User: The target is a head-tail joining protein from Alphaproteobacteria: MSAFSRAVDAAFRNVDIASDAIYQVGGAGLQTNVRVILSSPDRVAQFSSGRFVVDSVGLEVRVADAPELAVDDMFIIGTDTYVVIGAPERDSQRLVWSAEVKLAV

The starting design is a 79-residue minibinder: PFNFSALSDDDLIEALVEIIKALRKDGFTVSEVLMMVYRFANDEDFDPERDLGLPNLDSPAMRELVALAKEFRRRRRRQ

In silico complex, binder last:
């Protein structure tokens, strides 16, 4: 299990896989720096088993970095702000959140 | 046929990161790849399409993932 946890951490440290983001619970208050991974909209639609939101993307973040991840939380990546629009799901090892997000204007 | 047994633990993790990059080009998320490596290492009967609804691609990167997962299983047995 520690090898799998190390693999998760290595993926989130990788500059080609993950990006720096500012995480903000409910889009207000305290901001923390986290690493996140964005996915393409086409894979998000397929992963959701036929459920999909047009113009949404997938976001992954480690559970330790956002233990209470919920709908309406926000991630700022560069100049873009993303809002969580669907209930986040954890993997079976409870190491990674997967969530649907959309770009906020 | 890939042989990961000569790699250090750190080099094995780097190899997994490179496999993740390749599979992301095929449309997999990082979470999906990590779940597949875990499942291949622990379930002899695992099938990505049947069990996770993922495409069952026969690609070099997928074959590397399977081989890497077997090496993770082998190292766990040594511990």
């Amino acid at each position: 299990m520690s090898a799998f946890s190390r693999a998760v951490d290595a993926a989130f440290r990788n500059v080609d896989i993950a990006s720096d983001a500012i995480y903000q619970v409910g889009g207000a208050g305290l901001q923390t720096n986290v690493r996140v991974i964005l996915s393409s909209p086409d894979r998000v639609a397929q992963f959701s088993s036929g459920r999909f939101v047009v113009d949404s993307v997938g976001l992954e973040v480690r559970v330790a970095d956002a233990p209470e991840l919920a709908v309406d939380d926000m991630f700022i990546i560069g100049t873009d702000t993303y809002v969580v629009i669907g209930a986040p799901e954890r993997d079976s090892q409870r190491l990674v959140w997967s969530a649907e997000v959309k770009l906020a204007v | 046929p890939f042989n990961f047994s000569a790699l250090s633990d750190d080099d094995l993790i780097e190899a997994l990161v490179e496999i993740i990059k390749a599979l992301r080009k095929d449309g997999f998320t990082v979470s999906e790849v990590l779940m597949m490596v875990y499942r291949f290492a622990n379930d002899e009967d695992f099938d990505p399409e049947r069990d996770l609804g993922l495409p069952n691609l026969d690609s070099p990167a997928m074959r590397e993932l399977v081989a890497l997962a077997k090496e993770f299983r082998r190292r766990r047995r040594r511990q």

Where do they meet?

Expert: Binder helix 1 lies along the target's N-terminal stretch, forming salt bridges with its Arg6 and Asp16. Helix 2 covers target Phe4, Val8 and Ile37 and reaches its Arg43 and Glu60. All structures and binding effects here are computed, not measured. Each variant mutates the template, the best binder so far.

User: Binder Phe4 has no stable target contact, and Met35 grazes target Phe4 and Asp91. Is F4Y with M35E a gain or a loss?

Expert: A large predicted gain, and this becomes the template. Binder Glu35 hydrogen-bonds to the side chain and backbone of target Ser92, which may outweigh repulsion from target Asp91. Binder Tyr4 stays off the interface, though its contribution cannot be separated.

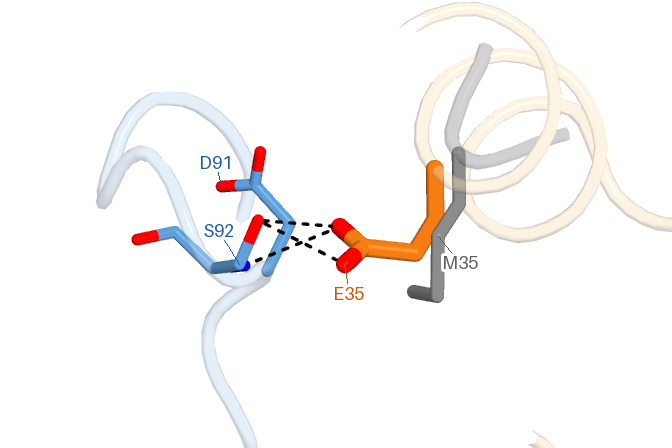
M35E beside target Asp91 and Ser92, with the old side chain gray, the new one orange and target residues blue. Each close-up shows one of several predicted models, with close polar atoms joined by dashes; the discussion ignores those that don't recur across predictions.

User: Binder Asp9 grazes target Arg6, Asp10 pairs with it, and Leu34 rests on target Phe4 and Val8. Do D9S, D10N, L34I and E35V leave binding better or worse?

Expert: Worse, by prediction. Ser9 still grazes target Arg6, Asn10 offers it only a hydrogen bond, Ile34 loses target Phe4, and Val35 loses the bonds to target Ser92. Any of these losses could matter.

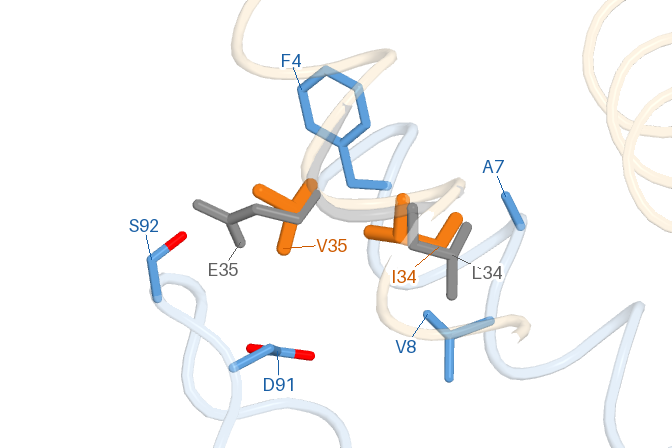
L34I and E35V near target Phe4, Val8, Asp91 and Ser92.

User: Imagine E14M with E35I, replacing a residue without steady contacts and the partner of target Ser92. How does affinity compare?

Expert: Predicted affinity is far lower. Met14 finds no partner, Ile35 cannot hydrogen-bond through its side chain, and binder Tyr38 loses its bond to target Gln93. This polar target loop probably suits a hydrophobic neighbor poorly.

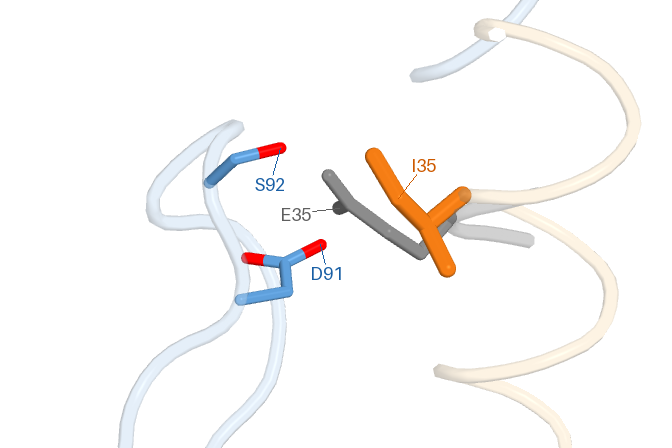
E35I beside target Asp91 and Ser92.

User: Binder Gly27 brushes target Arg43, and Val37 sits against target Phe4. G27S with V37I: keep or toss?

Expert: Toss; modelled binding worsens. Ser27 adds packing and a backbone hydrogen bond with target Arg43, and Ile37 retains target Phe4, so the contacts do not explain the loss.

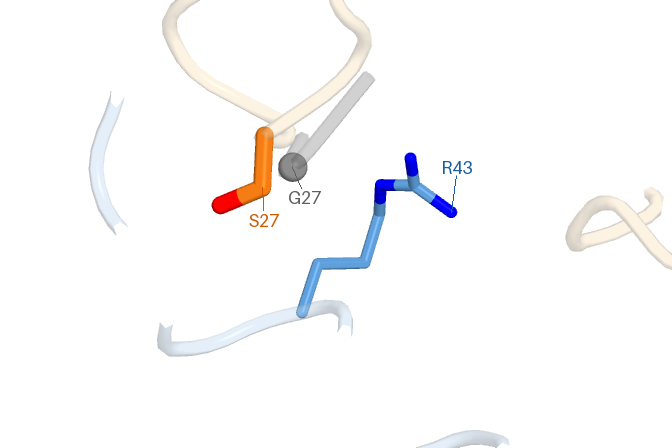
G27S beside target Arg43.

User: Binder Lys21 lies against target Asp16 and Ile17, pairing with the aspartate. Does K21Y, with G27A near target Arg43, reduce the hold?

Expert: Yes, the predicted hold drops sharply. Tyr21 preserves the packing but not the salt bridge, while Ala27 gains a backbone bond to target Arg43. Losing the charge pair or glycine's flexibility may be responsible.

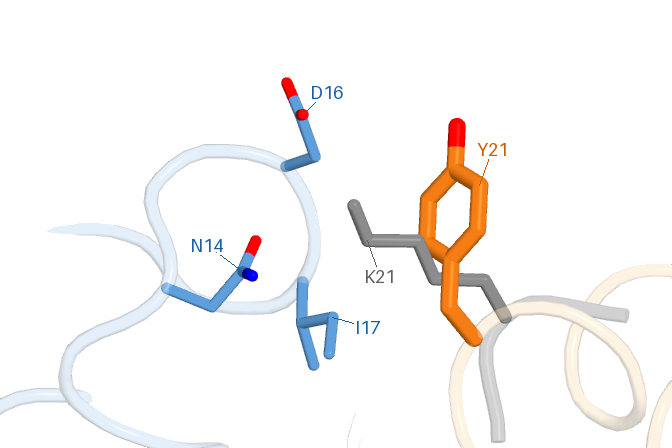
K21Y near target Asn14, Asp16 and Ile17.

User: Binder Ile13 rests on target Arg6 and Ala7. Is I13D, with E35N opposite target Ser92, a gain or a loss?

Expert: A predicted loss, although Asp13 forms a salt bridge with target Arg6 and Asn35 keeps both bonds to target Ser92. Burying a charge beside target Ala7 may be costly, and binder Tyr38 again loses its bond to target Gln93.

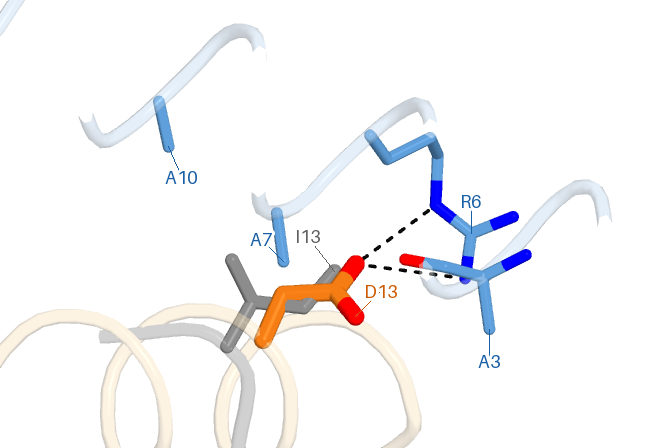
I13D among target Ala3, Arg6, Ala7 and Ala10.

User: Binder Ser31 hydrogen-bonds to target Glu60 and Ser98, while Asp10, Glu14 and Leu34 sit as before. Is binding better or worse with D10E, E14R, S31E and L34A?

Expert: Worse, as modelled. Glu31 gains contacts around target Asp91, but Glu10 loses the salt bridge to target Arg6, Ala34 no longer reaches target Val8, and Arg14 finds no partner. The losses plausibly outweigh the additions.

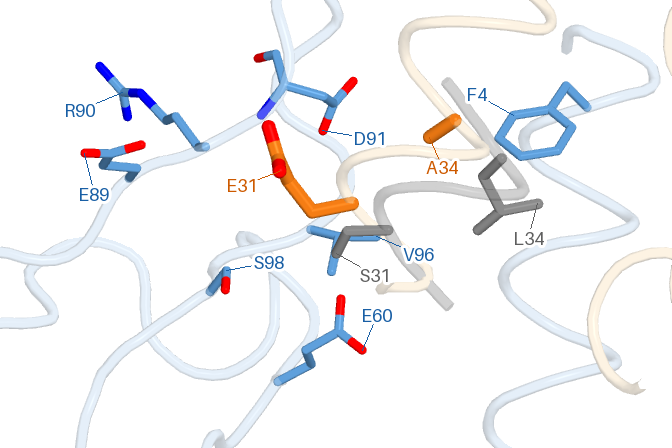
S31E and L34A near target Phe4, Glu60, Asp91, Val96 and Ser98.

User: Binder Thr29 skims target Ser39, Arg43 and Glu60. Imagine T29R, plus E35K opposite target Ser92. How does affinity compare?

Expert: It is expected to be much lower. Arg29 bonds to target Ser98 while binder Ser31 loses that bond, and Lys35 merely grazes target Asp91. Positive charge apparently cannot replace the bonds to target Ser92.

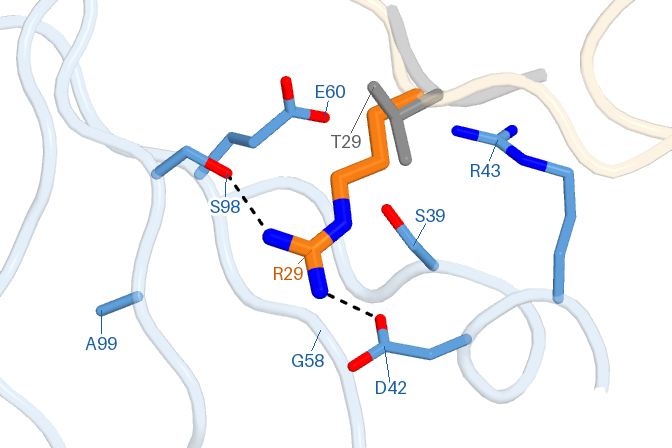
T29R near target Ser39, Arg43, Glu60 and Ser98.

User: Binder Val30 touches target Ile37, and its backbone bonds to target Glu60. V30F: keep or toss?

Expert: Keep; predicted binding improves, making this the template. Phe30 gives up the backbone bond but nestles among target Ala11, Phe12, Ile37, Glu60 and Val96. The ring probably fills a mostly hydrophobic pocket that valine leaves partly empty.

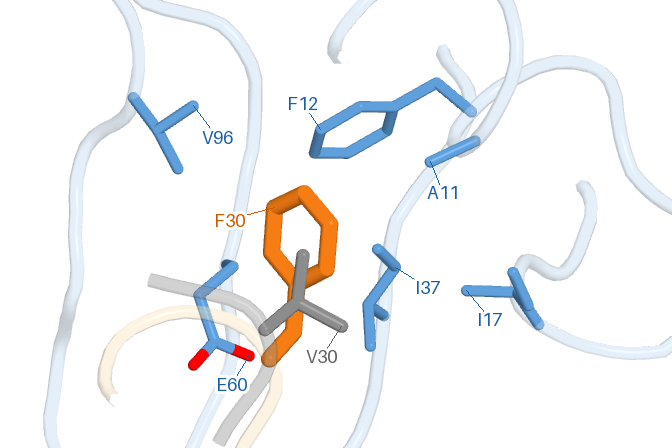
V30F among target Ala11, Phe12, Ile37, Glu60 and Val96.

User: Binder Phe28 only brushes target Arg43. Does F28P reduce the hold?

Expert: Yes, the modelled hold weakens. Pro28 has no lasting target contact. So little contact is lost that proline more likely acts by constraining the loop before helix 2.

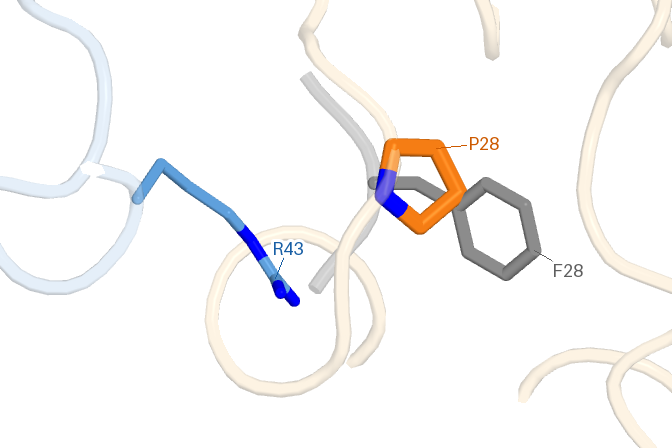
F28P near target Arg43.

User: Binder Phe30 occupies that pocket, and Phe72 touches target Ala3. Is F30Y with F72I a gain or a loss?

Expert: A large predicted loss. Tyr30 keeps the same neighbors, while Ile72 shifts to target Phe4. Burying a hydroxyl may be costly, but the smaller side chain at 72 could also contribute.

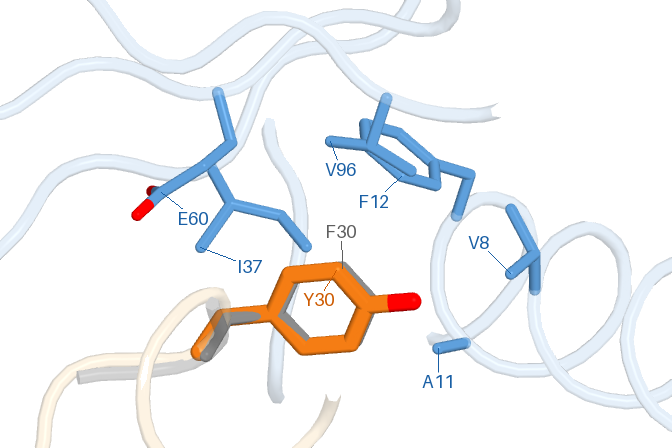
F30Y among target Ala11, Phe12, Ile37, Glu60 and Val96.

User: Binder Glu32 forms a salt bridge with target Arg43. Does E32D, with F30L in the pocket, leave binding better or worse?

Expert: Neither; predicted binding is about equal, so the template stays. Leu30 still reaches target Ala11, Phe12 and Ile37 and restores the backbone bond to target Glu60. That may offset the shorter Asp32 losing its salt bridge.

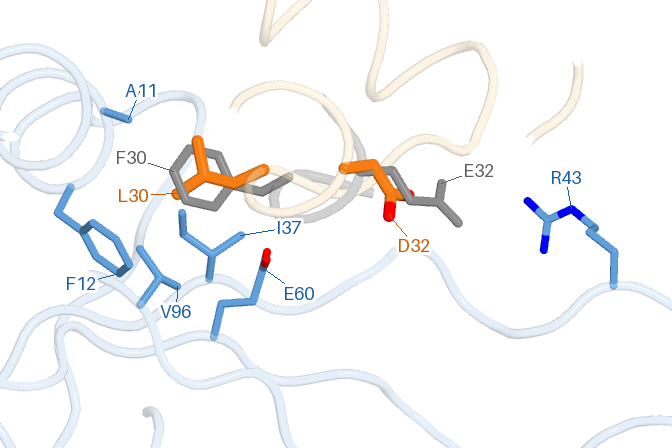
F30L and E32D near target Phe12, Ile37, Arg43 and Glu60.

User: Binder Asp9 grazes target Arg6, Val37 touches target Phe4, and binder Asp11 and Leu68 lack steady contacts. Imagine D9E, D11E, V37L and L68V. How does affinity compare?

Expert: Computed affinity is higher, and all four enter the template. The longer Glu9 lies against target Ala3 and forms a salt bridge with target Arg6, while Leu37 stays on target Phe4. Either could help; the other two remain off the interface, and no mutation is isolated.

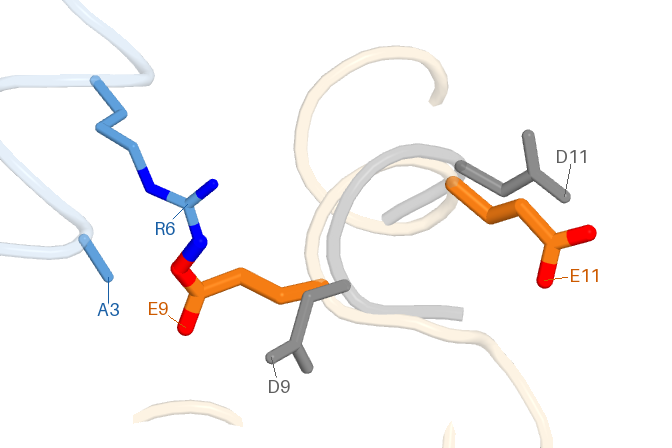
D9E and D11E with target Ala3 and Arg6.

User: Binder Ile13 touches target Arg6 and Ala7, Val17 target Ala10 and Asn14, Thr29 target Ser39, and Ser31 target Glu60. I13F, V17P, T29S and S31E: keep or toss?

Expert: Toss; predicted binding is far worse. Phe13 and Pro17 retain their neighbors, but Ser29 leaves target Ser39, and Glu31 brings a negative charge close to target Glu60. That repulsion and proline's disruption of helix 1 are likely causes.

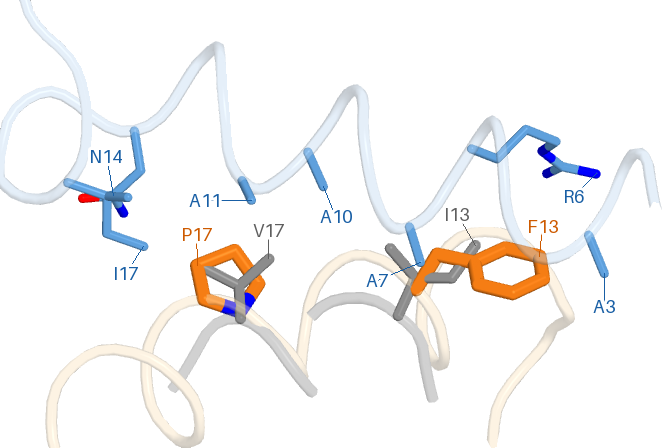
I13F and V17P along target Arg6, Ala7, Ala10 and Asn14.

User: Binder Gly27 now bonds through its backbone to target Arg43, which Phe28 brushes; Glu35 bonds to target Ser92, and Leu37 covers target Phe4. Do G27S, F28L, E35M and L37M reduce the hold?

Expert: Yes, the expected hold is reduced. Met37 retains target Phe4, but the other three lose their contacts, and binder Glu32 loses its salt bridge to target Arg43. The missing polar links probably matter.

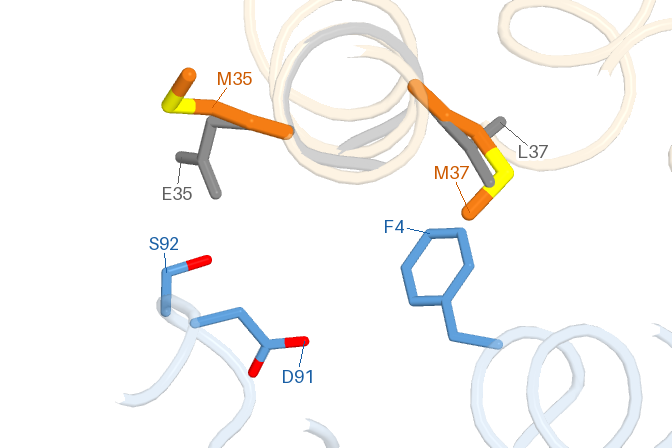
L37M and E35M near target Phe4, Asp91 and Ser92.

User: Binder Phe30 fills the pocket, Leu34 touches target Val8 and Val96, Ala41 meets target Phe4, and Leu54 has no steady partner. Are F30L, L34M, A41S and L54Y a gain or a loss?

Expert: A predicted wash, so the template stands. Leu30 keeps most pocket contacts, Met34 covers target Phe4 and Val8, Ser41 only grazes target Phe4, and Tyr54 stays uninvolved. Hydrophobic coverage seems largely preserved.

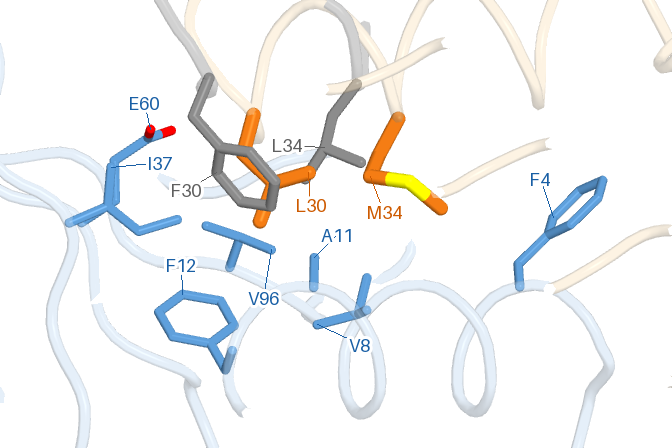
F30L and L34M among target Phe4, Val8, Phe12, Ile37 and Val96.

User: Binder Glu9 and Glu32 pair with target Arg6 and Arg43. Tyr38 touches target Phe4 and Gln93 and bonds to its Asp91, while binder Pro55 lacks steady contacts. Is binding better or worse with E9Y, E32S, Y38F and P55Y?

Expert: Worse, by prediction. Tyr9 and Phe38 preserve their packing, and Tyr55 adds no contact. Both salt bridges and the hydrogen bond vanish, which plausibly explains the decline.

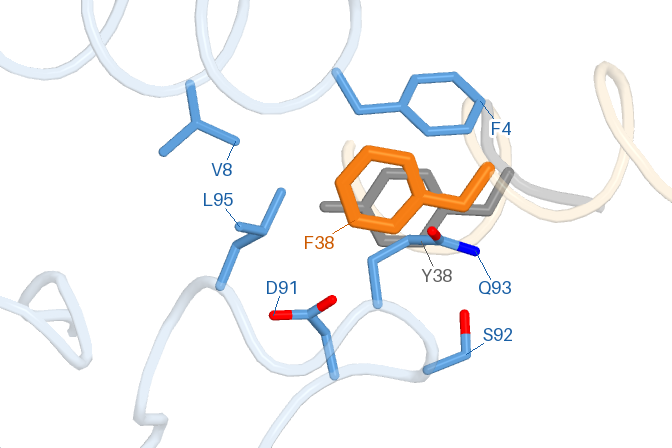
Y38F near target Phe4, Asp91 and Gln93.

User: Which design comes out best overall?

Expert: The template carrying F4Y, D9E, D11E, V30F, M35E, V37L and L68V. It is predicted to bind far better than the start, with a confidently modelled interface.

Its sequence is: PFNYSALSEDELIEALVEIIKALRKDGFTFSEVLEMLYRFANDEDFDPERDLGLPNLDSPAMRELVAVAKEFRRRRRRQ

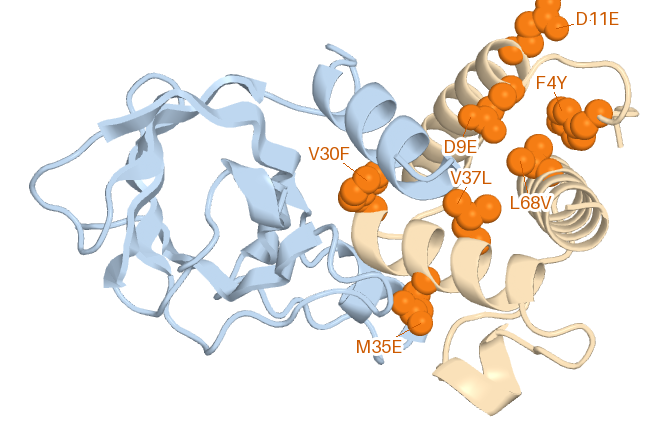
The final complex, with the target pale blue, the binder pale orange and side chains that differ from the start as orange spheres.

User: What does this target want from a binder?

Expert: The predictions favor a hydrophobic center with matched polar edges. The clearest evidence is at binder position 30, where phenylalanine beats valine in the pocket by target Phe12 and Ile37; leucine appears tolerable in combination. Nonpolar residues at 34 and 37 cover target Val8 and Phe4, while binder Ile13 and Val17 line the target's N-terminal helix.

At the edges, where the evidence comes from combined mutations, they favor binder Glu9 and Asp10 for target Arg6, Lys21 for target Asp16, and a small hydrogen-bonding Ser31 for target Glu60. Binder Glu35 and Tyr38 suit the target loop around Ser92. Binder Glu32 pairs with target Arg43, though one variant loses that pair without net cost.

They disfavor variants with proline at binder 17 or 28, replacements for Gly27, tyrosine at 30, acidic residues at 13 or 31, and hydrophobic or positive residues at 35.